# Designing a minibinder for precorrin-6A reductase

The target is precorrin-6A/cobalt-precorrin-6A reductase from Pseudomonadota, possibly a single domain of it. Its site combines a largely hydrophobic helix and neighbouring strand with arginine-bearing loops.

Target sequence: VIAATHPYAARISQNAVIATEATKIPLVRLERPLWEKQPGDNWIDIANETEAARAIPPGENVFLALGRQHIAPFAKRADVHFVIRMIDPPEVTLPRHCEIILARPGDYDAEADFLTGRRIGLIVSRNSGGTVSYAKIGAARDLALPVMMIARPPVAAKTVVATVPQAIAFARSVLNF

Starting binder, with 69 residues and three helices: SWEALKKFVLSMIWQFTEDGETSKEAKEKMEELVEMMEKIRKEGNTEEAKEKLWDKIEEFLEAKEKSEI

A model of the two together, with the target as the first chain:
């Protein structure tokens, strides 16, 4: 709605559609190194959210740490209680039995308290890499909780960099702008 | 070139749209970036304007990196 009321935003939306075809193999992709499994981790490798939703045991109390765009596949599980964290309010169909938490990831102690306080028995997470959202993984390890880890899809790119400064430096050197 | 820069910026926006949660902060930085690019296109690209543009691109990428859950 906001995009529809601003002429420049409408122009960029058309350009984004055109650029999607032009950027199927992007010049550079920004990807943090994956988290690596540690002793004590109980990770269940899952290909995607649809498979994760299918694999959840009935009656489970599940923490979804996926972001609001990836919740829809879980909405069909009426036999599961979901605790769903997101930064901004959802705009999609929610599972019948859920609690929405509007928050960013906390530190280790906060994540551990969150998981125990809500009696979480299973976490569904993407492998984001880096440190911003890692605390939940370390907490799950120490609490002996299983984590369904959604696979990072492989993506072709001419160059892959791990950090924002690296992406900027590369783009500046190649584009000569 | 301008077209190469536009493709780079749009590919970064596309990449982060696909990767999950996009916060209001990240969306705001994206809108500011798009506005700055159009201003530079219309008014010309001084070295000062180019540096501000690169700063804005970095701000957008950093905001998106902090949108994890």
């Amino acid at each position: 709605v906001i995009a529809a009321t601003h002429p420049y935003a409408a122009r960029i939306s058309q350009n984004a559609v055109i650029a999607t075809e032009a950027t199927k193999i992007p010049l550079v992709r920004l990807e943090r190194p994956l988290w690596e499994k540690q002793p004590g981790d109980n990770w269940i490798d899952i290909a995607n959210e649809t498979e994760a939703a299918r694999a959840i045991p009935p009656g489970e109390n599940v923490f979804l740490a996926l972001g609001r765009q990836h919740i829809a596949p879980f909405a069909k599980r009426a036999d599961v209680h979901f605790v769903i964290r997101m930064i901004d309010p959802p705009e999609v169909t929610l599972p019948r039995h859920c609690e929405i938490i509007l928050a960013r990831p906390g530190d280790y102690d906060a994540e551990a308290d969150f998981l125990t306080g809500r009696r979480i028995g299973l976490i569904v997470s993407r492998n984001s890499g880096g440190t911003v959202s890692y605390a939940k993984i370390g907490a799950a390890r120490d609490l002996a909780l299983p984590v369904m880890m959604i696979a990072r899809p492989p993506v072709a790119a001419k160059t892959v960099v791990a950090t924002v400064p690296q992406a900027i430096a590369f783009a500046r050197s190649v584009l000569n702008f | 070139s301008w077209e190469a820069l536009k493709k780079f910026v749009l590919s970064m926006i596309w990449q982060f749209t696909e990767d999950g949660e996009t916060s209001k902060e990240a969306k705001e930085k994206m809108e500011e970036l798009v506005e700055m690019m159009e201003k530079i296109r219309k008014e010309g690209n001084t070295e000062e304007a180019k540096e501000k543009l690169w700063d804005k691109i970095e701000e957008f990428l950093e905001a998106k990196e902090k949108s994890e859950i």

Every structure and binding verdict here is computed, not measured. Mutations belong to the binder, and their contact partners to the target. Each candidate is made from, and compared with, the working design: the best so far.

## 1. L10H, S23I, E35Q

Binder L10 rests on target I12 and A19, S23 meets I87, and E35 grazes Y8. What do these mutations do?

Prediction: Affinity falls. The binder shifts, H10 meets target I18, and I23 keeps I87, while binder E21 loses its packing on G67 and I87. Polar histidine may suit leucine's hydrophobic patch poorly.

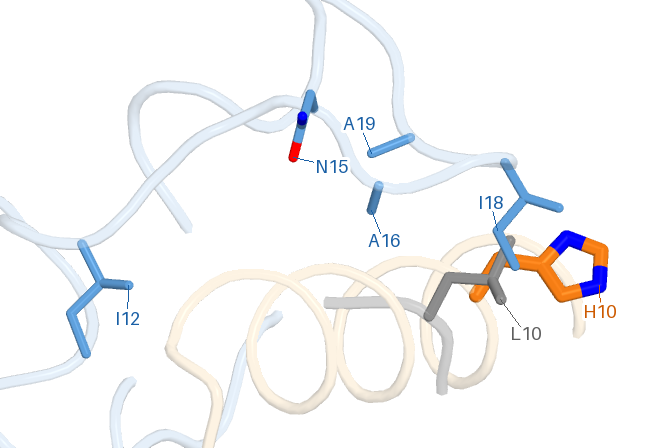
L10H near target I12, I18 and A19, with the old side chain gray, the new orange and target residues blue. Dashes in these pictures mark polar contacts in a single prediction; a bond that most other predictions lack is treated as absent in the text.

## 2. E35D, E38G, E65R

Binder E35 brushes target Y8, E38 pairs with R11, and E65 pairs with R32 while touching L30 and V164. How does replacing these glutamates play out?

Prediction: The candidate's affinity falls. In a shifted pose, D35 and G38 have no stable partner, and R65 lies against target R32. Losing two salt bridges and bringing positive charges together probably contribute.

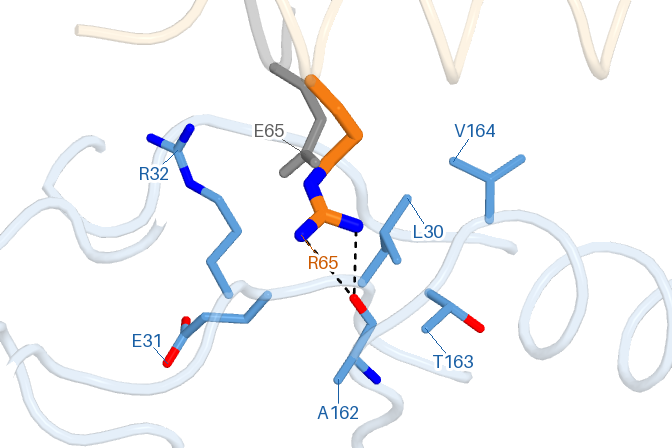
E65R beside target L30, R32, A162 and V164.

## 3. Q15N, D19E, W54Y

Binder Q15 hydrogen-bonds to the target's L30 backbone, D19 pairs with R29, and W54 covers I168, A171 and R172. What follows from three conservative mutations?

Prediction: Affinity falls sharply. E19 keeps the salt bridge, N15 bonds to target R29 instead of L30, and Y54 trades I168 for F177. Asparagine may be too short for the backbone bond, though its effect is not isolated.

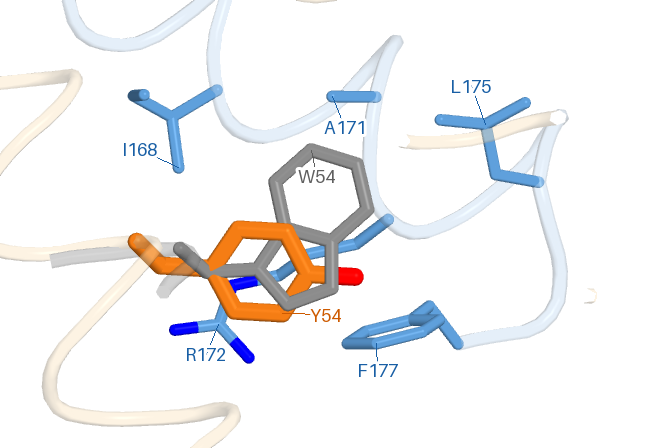
W54Y among target I168, A171, R172 and F177.

## 4. S11Y, I57M, E68I

Binder S11 skims target T23 and P26, and I57 touches I168. E68 pairs with target R32, touches V132 and hydrogen-bonds to S133. Which way does affinity move?

Prediction: It falls steeply. The binder repositions, with Y11 on target V1 and A16, M57 scarcely reaching I168, and I68 against H6, P7 and R32. Losing E68's salt bridge and adding bulk at position 11 are both plausible causes.

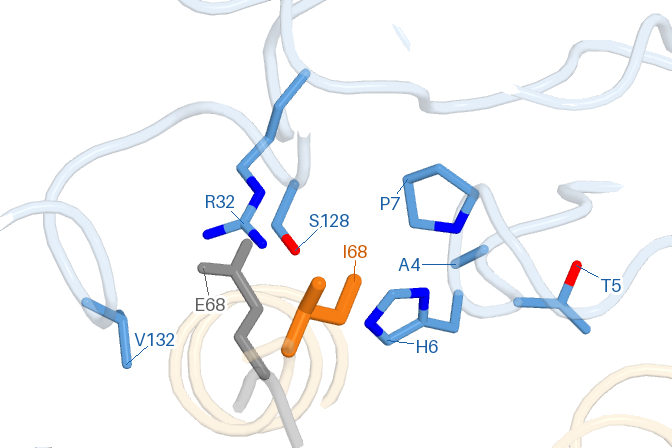
E68I near target H6, P7, R32 and V132.

## 5. E21I, T22E, S67E

Binder E21 hydrogen-bonds to the target backbone at R68 and I87. T22 lightly contacts target R68, Q69 and D88, and S67 grazes I87 and R104. What happens when the loop's charge moves along?

Prediction: Affinity falls. E22 bonds to the target backbone at R68 and Q69, but I21 leaves I87, and binder I69 loses its bond to R85. The relocated glutamate seems an incomplete substitute.

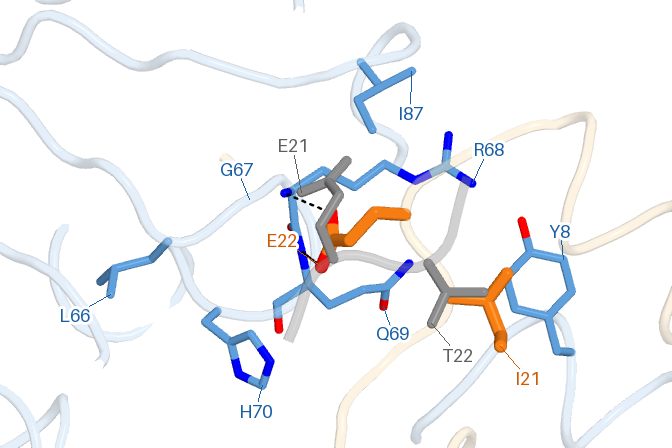
E21I and T22E near target G67, R68 and Q69, with the old binder laid onto the new pose.

## 6. L5F, D19T, I69R

Binder L5 touches target F177, D19 pairs with R29, and I69 nestles among A65, L66, R85, M86 and I87. How does this candidate fare?

Prediction: A large fall in affinity follows. The binder cannot be placed reliably, so no contacts explain it. Arginine may be unwelcome in a mostly hydrophobic pocket beside target R85, and threonine cannot form D19's salt bridge.

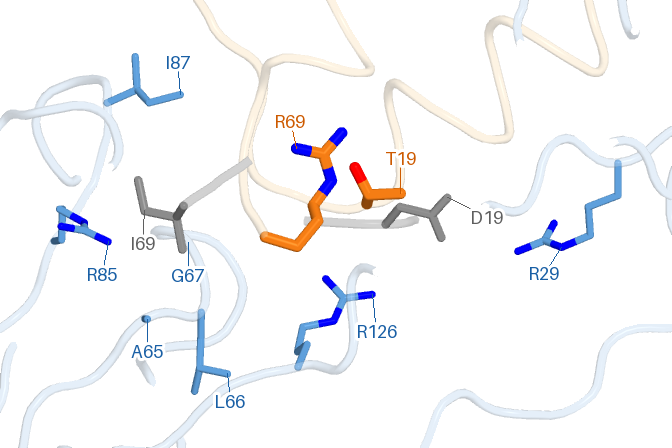
I69R and D19T laid onto the earlier design's pose, near target R29, L66, R85 and I87.

## 7. G20A, K27R, E58I

The backbone of binder G20 bonds to target Q69, K27 sits near the likewise positive R68, and E58 touches I168. What is the effect?

Prediction: Affinity falls with these mutations. A20 meets target H70, R27 remains near R68, and I58 keeps I168, while binder W2 and L53 leave F177. The loop may need glycine's flexibility.

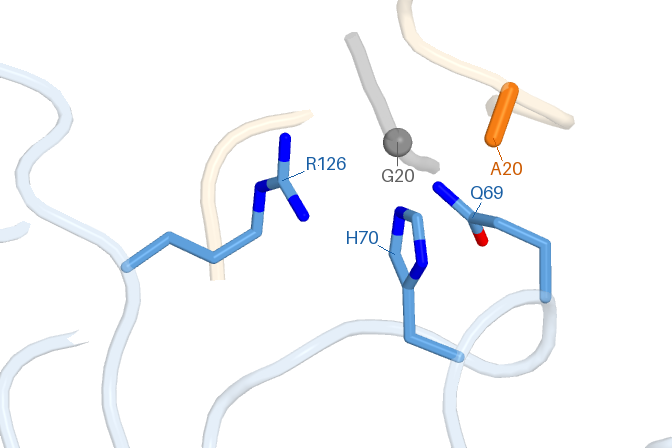
G20A beside target Q69, H70 and R126.

## 8. L5W, E35T, E68R

Binder L5 leans on target F177, E35 brushes Y8, and E68 engages R32, V132 and S133. How does affinity respond?

Prediction: It falls heavily. W5 keeps target F177 and T35 has no lasting contact, but the pose moves and the new arginine lies against H6 and R32. Turning attraction to target R32 into repulsion is a likely cost.

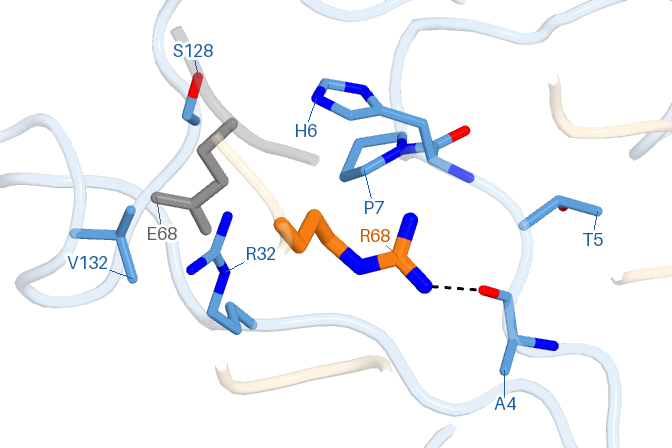
E68R near target A4, H6 and R32.

## 9. E21I, T22N, E38K

Binder E21 lies against target G67, R68 and I87, T22 skims the same loops, and E38 pairs with R11. What comes of replacing all three?

Prediction: Affinity falls. As the binder shifts, I21 makes only a backbone bond to target Q69, N22 stays peripheral, and K38 finds no partner. Both glutamates' polar contacts are probably missed.

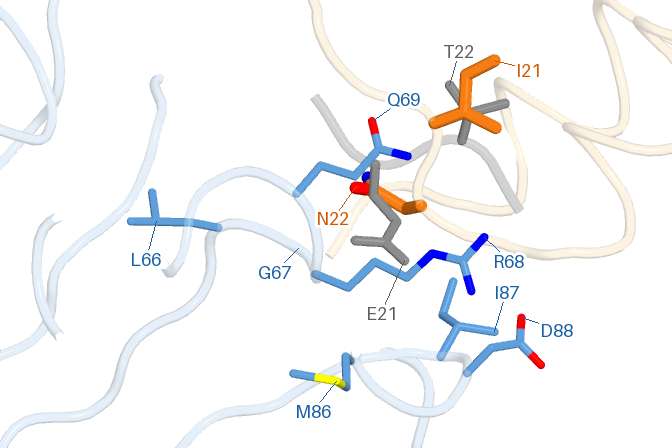
E21I and T22N near target R68, Q69, I87 and D88.

## 10. K6R, Q15V, E25L

Binder K6 has no regular partner, Q15 touches target R29 and bonds to L30, and E25 grazes R104. Where does this leave affinity?

Prediction: It falls a long way. R6 and L25 make no stable contact, and the displaced binder puts V15 on target T5 and I12. Valine's side chain cannot hydrogen-bond, which, together with Q15N, suggests that the L30 bond helps position the first helix.

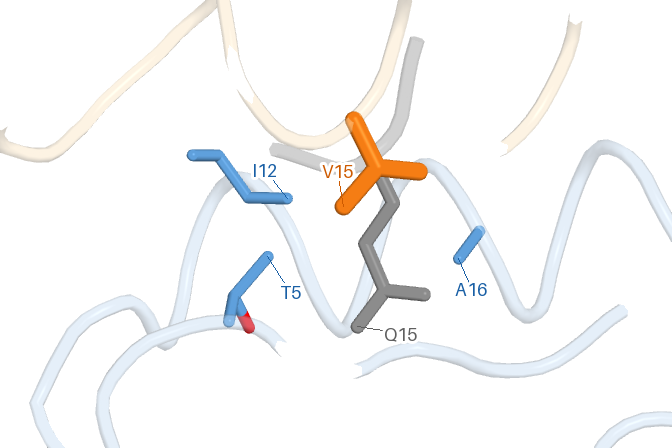
Q15V near target T5, I12 and A16, with the old binder laid onto the new pose.

## 11. F8V, E21I, I69V

Binder F8 contacts target V28, A171 and L175, E21 bonds to R68 and I87, and I69 occupies the pocket by L66. What do these branched replacements bring?

Prediction: Affinity falls markedly. No dependable pose emerges to show why. Losing F8's ring may leave a hydrophobic gap, although the other mutations could share responsibility.

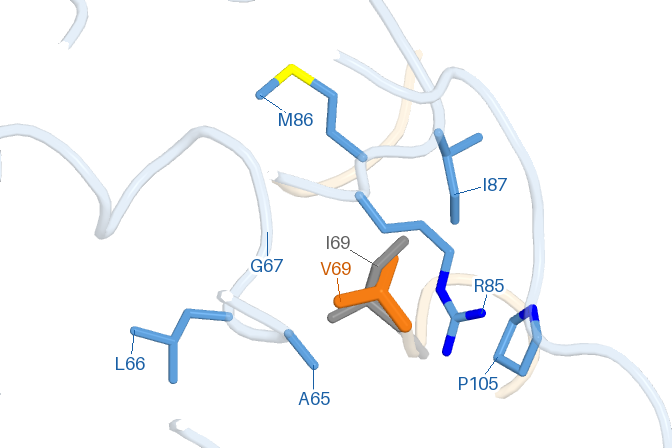
I69V among target A65, L66, R85 and I87.

## 12. E21I, E68I, I69V

Binder E21 holds the target backbone at R68 and I87, E68 pairs with R32, and I69 bonds through its backbone to R85. How does this combination compare?

Prediction: Its affinity falls. In an altered pose, I21 disengages, I68 meets target H6, P7 and R32, and V69 touches I87 and P105. Removing both glutamates may unseat the loop and tail.

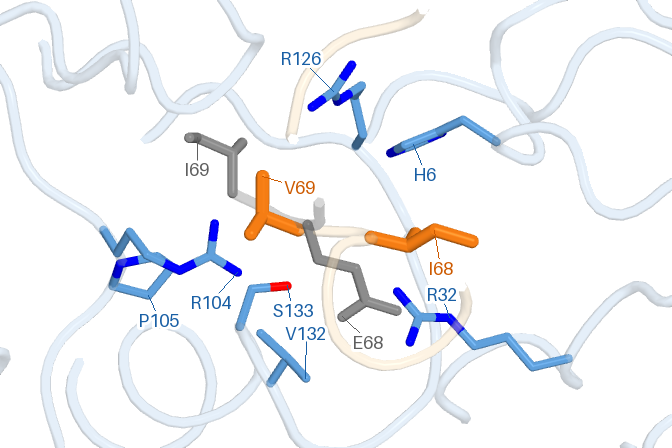
I69V and E68I near target H6, R32, P105 and R126.

## 13. A4G, T22Q, I69V

Binder A4 grazes target L175, T22 skims R68, Q69 and D88, and I69 sits in the pocket by L66. What results here?

Prediction: Affinity rises, and this becomes the working design. G4 stays marginal, Q22 touches target Q69 and bonds through its backbone to R68, and V69 keeps the pocket. Binder F8 gains target A167, and M12 gains R29 and L30. Closer loop and helix contacts may explain the rise, but no mutation can be credited alone.

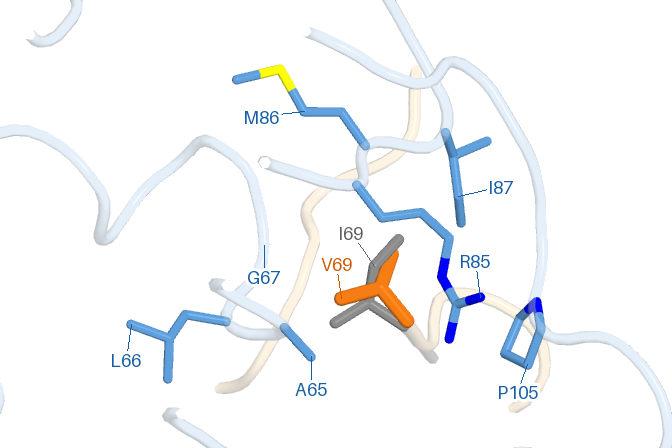
I69V beside target A65, L66, R85 and M86.

## 14. T17K, K27E, W54I

Binder T17 lacks a stable partner, K27 lies near target R68, and W54 covers I168, A171, R172 and F177. What do altered charges and a smaller side chain do?

Prediction: Affinity rises, so all three mutations join the working design. K17 brushes target N15, E27 has no lasting contact, and I54 touches only R172. The pose shifts, bringing binder S1 to target V174, L5 to L175 and K7 to L27. Relief of repulsion from target R68 and a reseated first helix may both help.

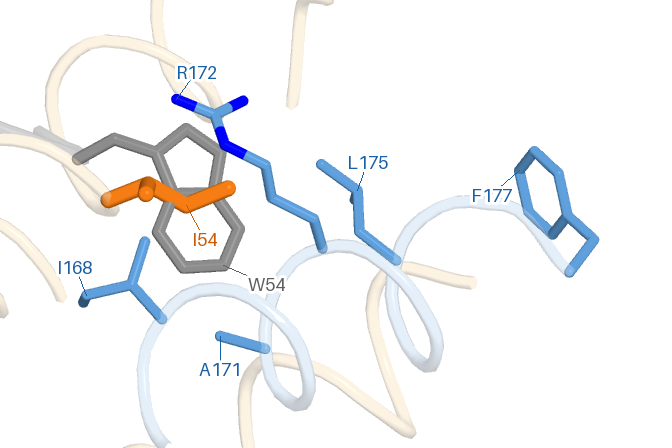
W54I near target I168, A171, R172 and F177.

## 15. W2F, K24R, K66R

Binder W2 now has no regular partner, while the backbones of K24 and K66 bond to target D88 and R104, respectively. How do these replacements fare?

Prediction: Affinity holds about level, and the working design stays. F2 grazes target L175, and both arginines keep the backbone bonds, which probably depend little on the side chain.

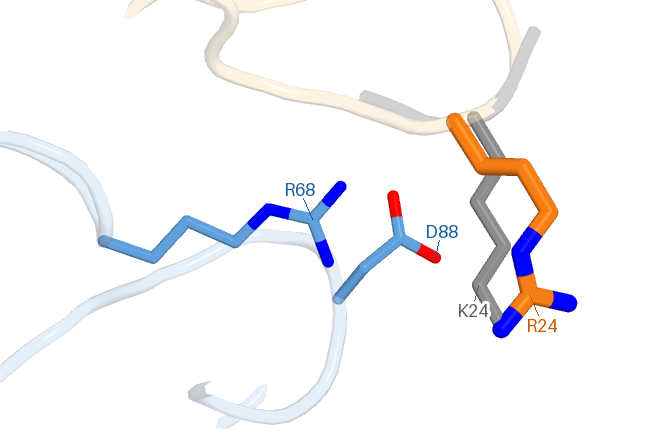
K24R beside target R68 and D88.

## What the target wants

The best design is candidate 14, carrying A4G, T17K, T22Q, K27E, W54I and I69V. Its predicted affinity is far above the starting binder's, and its interface is modelled confidently.

Final sequence: SWEGLKKFVLSMIWQFKEDGEQSKEAEEKMEELVEMMEKIRKEGNTEEAKEKLIDKIEEFLEAKEKSEV

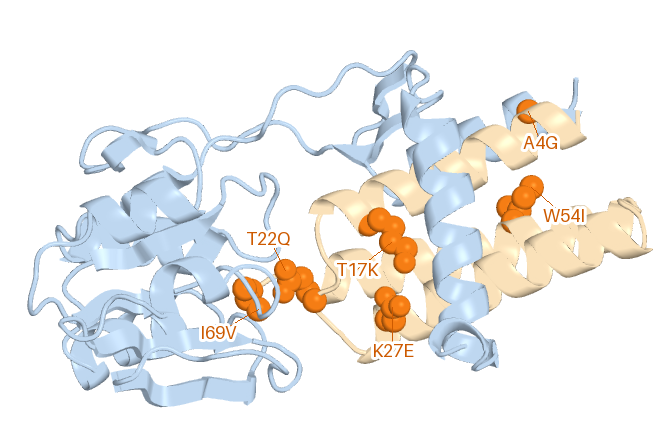
The final complex, with the target pale blue, the binder pale orange and side chains that differ from the start as orange spheres.

Because mutations come in groups, preferences at single positions are inferences. The predictions favor a hydrophobic centre: aromatic binder F8 against target V28, A167, F170 and A171, M12 along the V28–L30 strand, and I57 and L61 on I168 and V164. Binder position 54 accommodates isoleucine, and position 69 suits valine or isoleucine in the pocket by target L66 and M86.

Around that centre, they favor acids facing arginines: binder E18 with target R29, E21 with R68, E31 with R11, E51 with R172, and E65 and E68 with R32. Binder glutamines 15 and 22 supply hydrogen bonds to the target backbone.

They disfavor positive charge at binder positions 65, 68 and 69, and possibly 27, as well as shortening Q15, shrinking F8, or replacing E21 or E68 with isoleucine.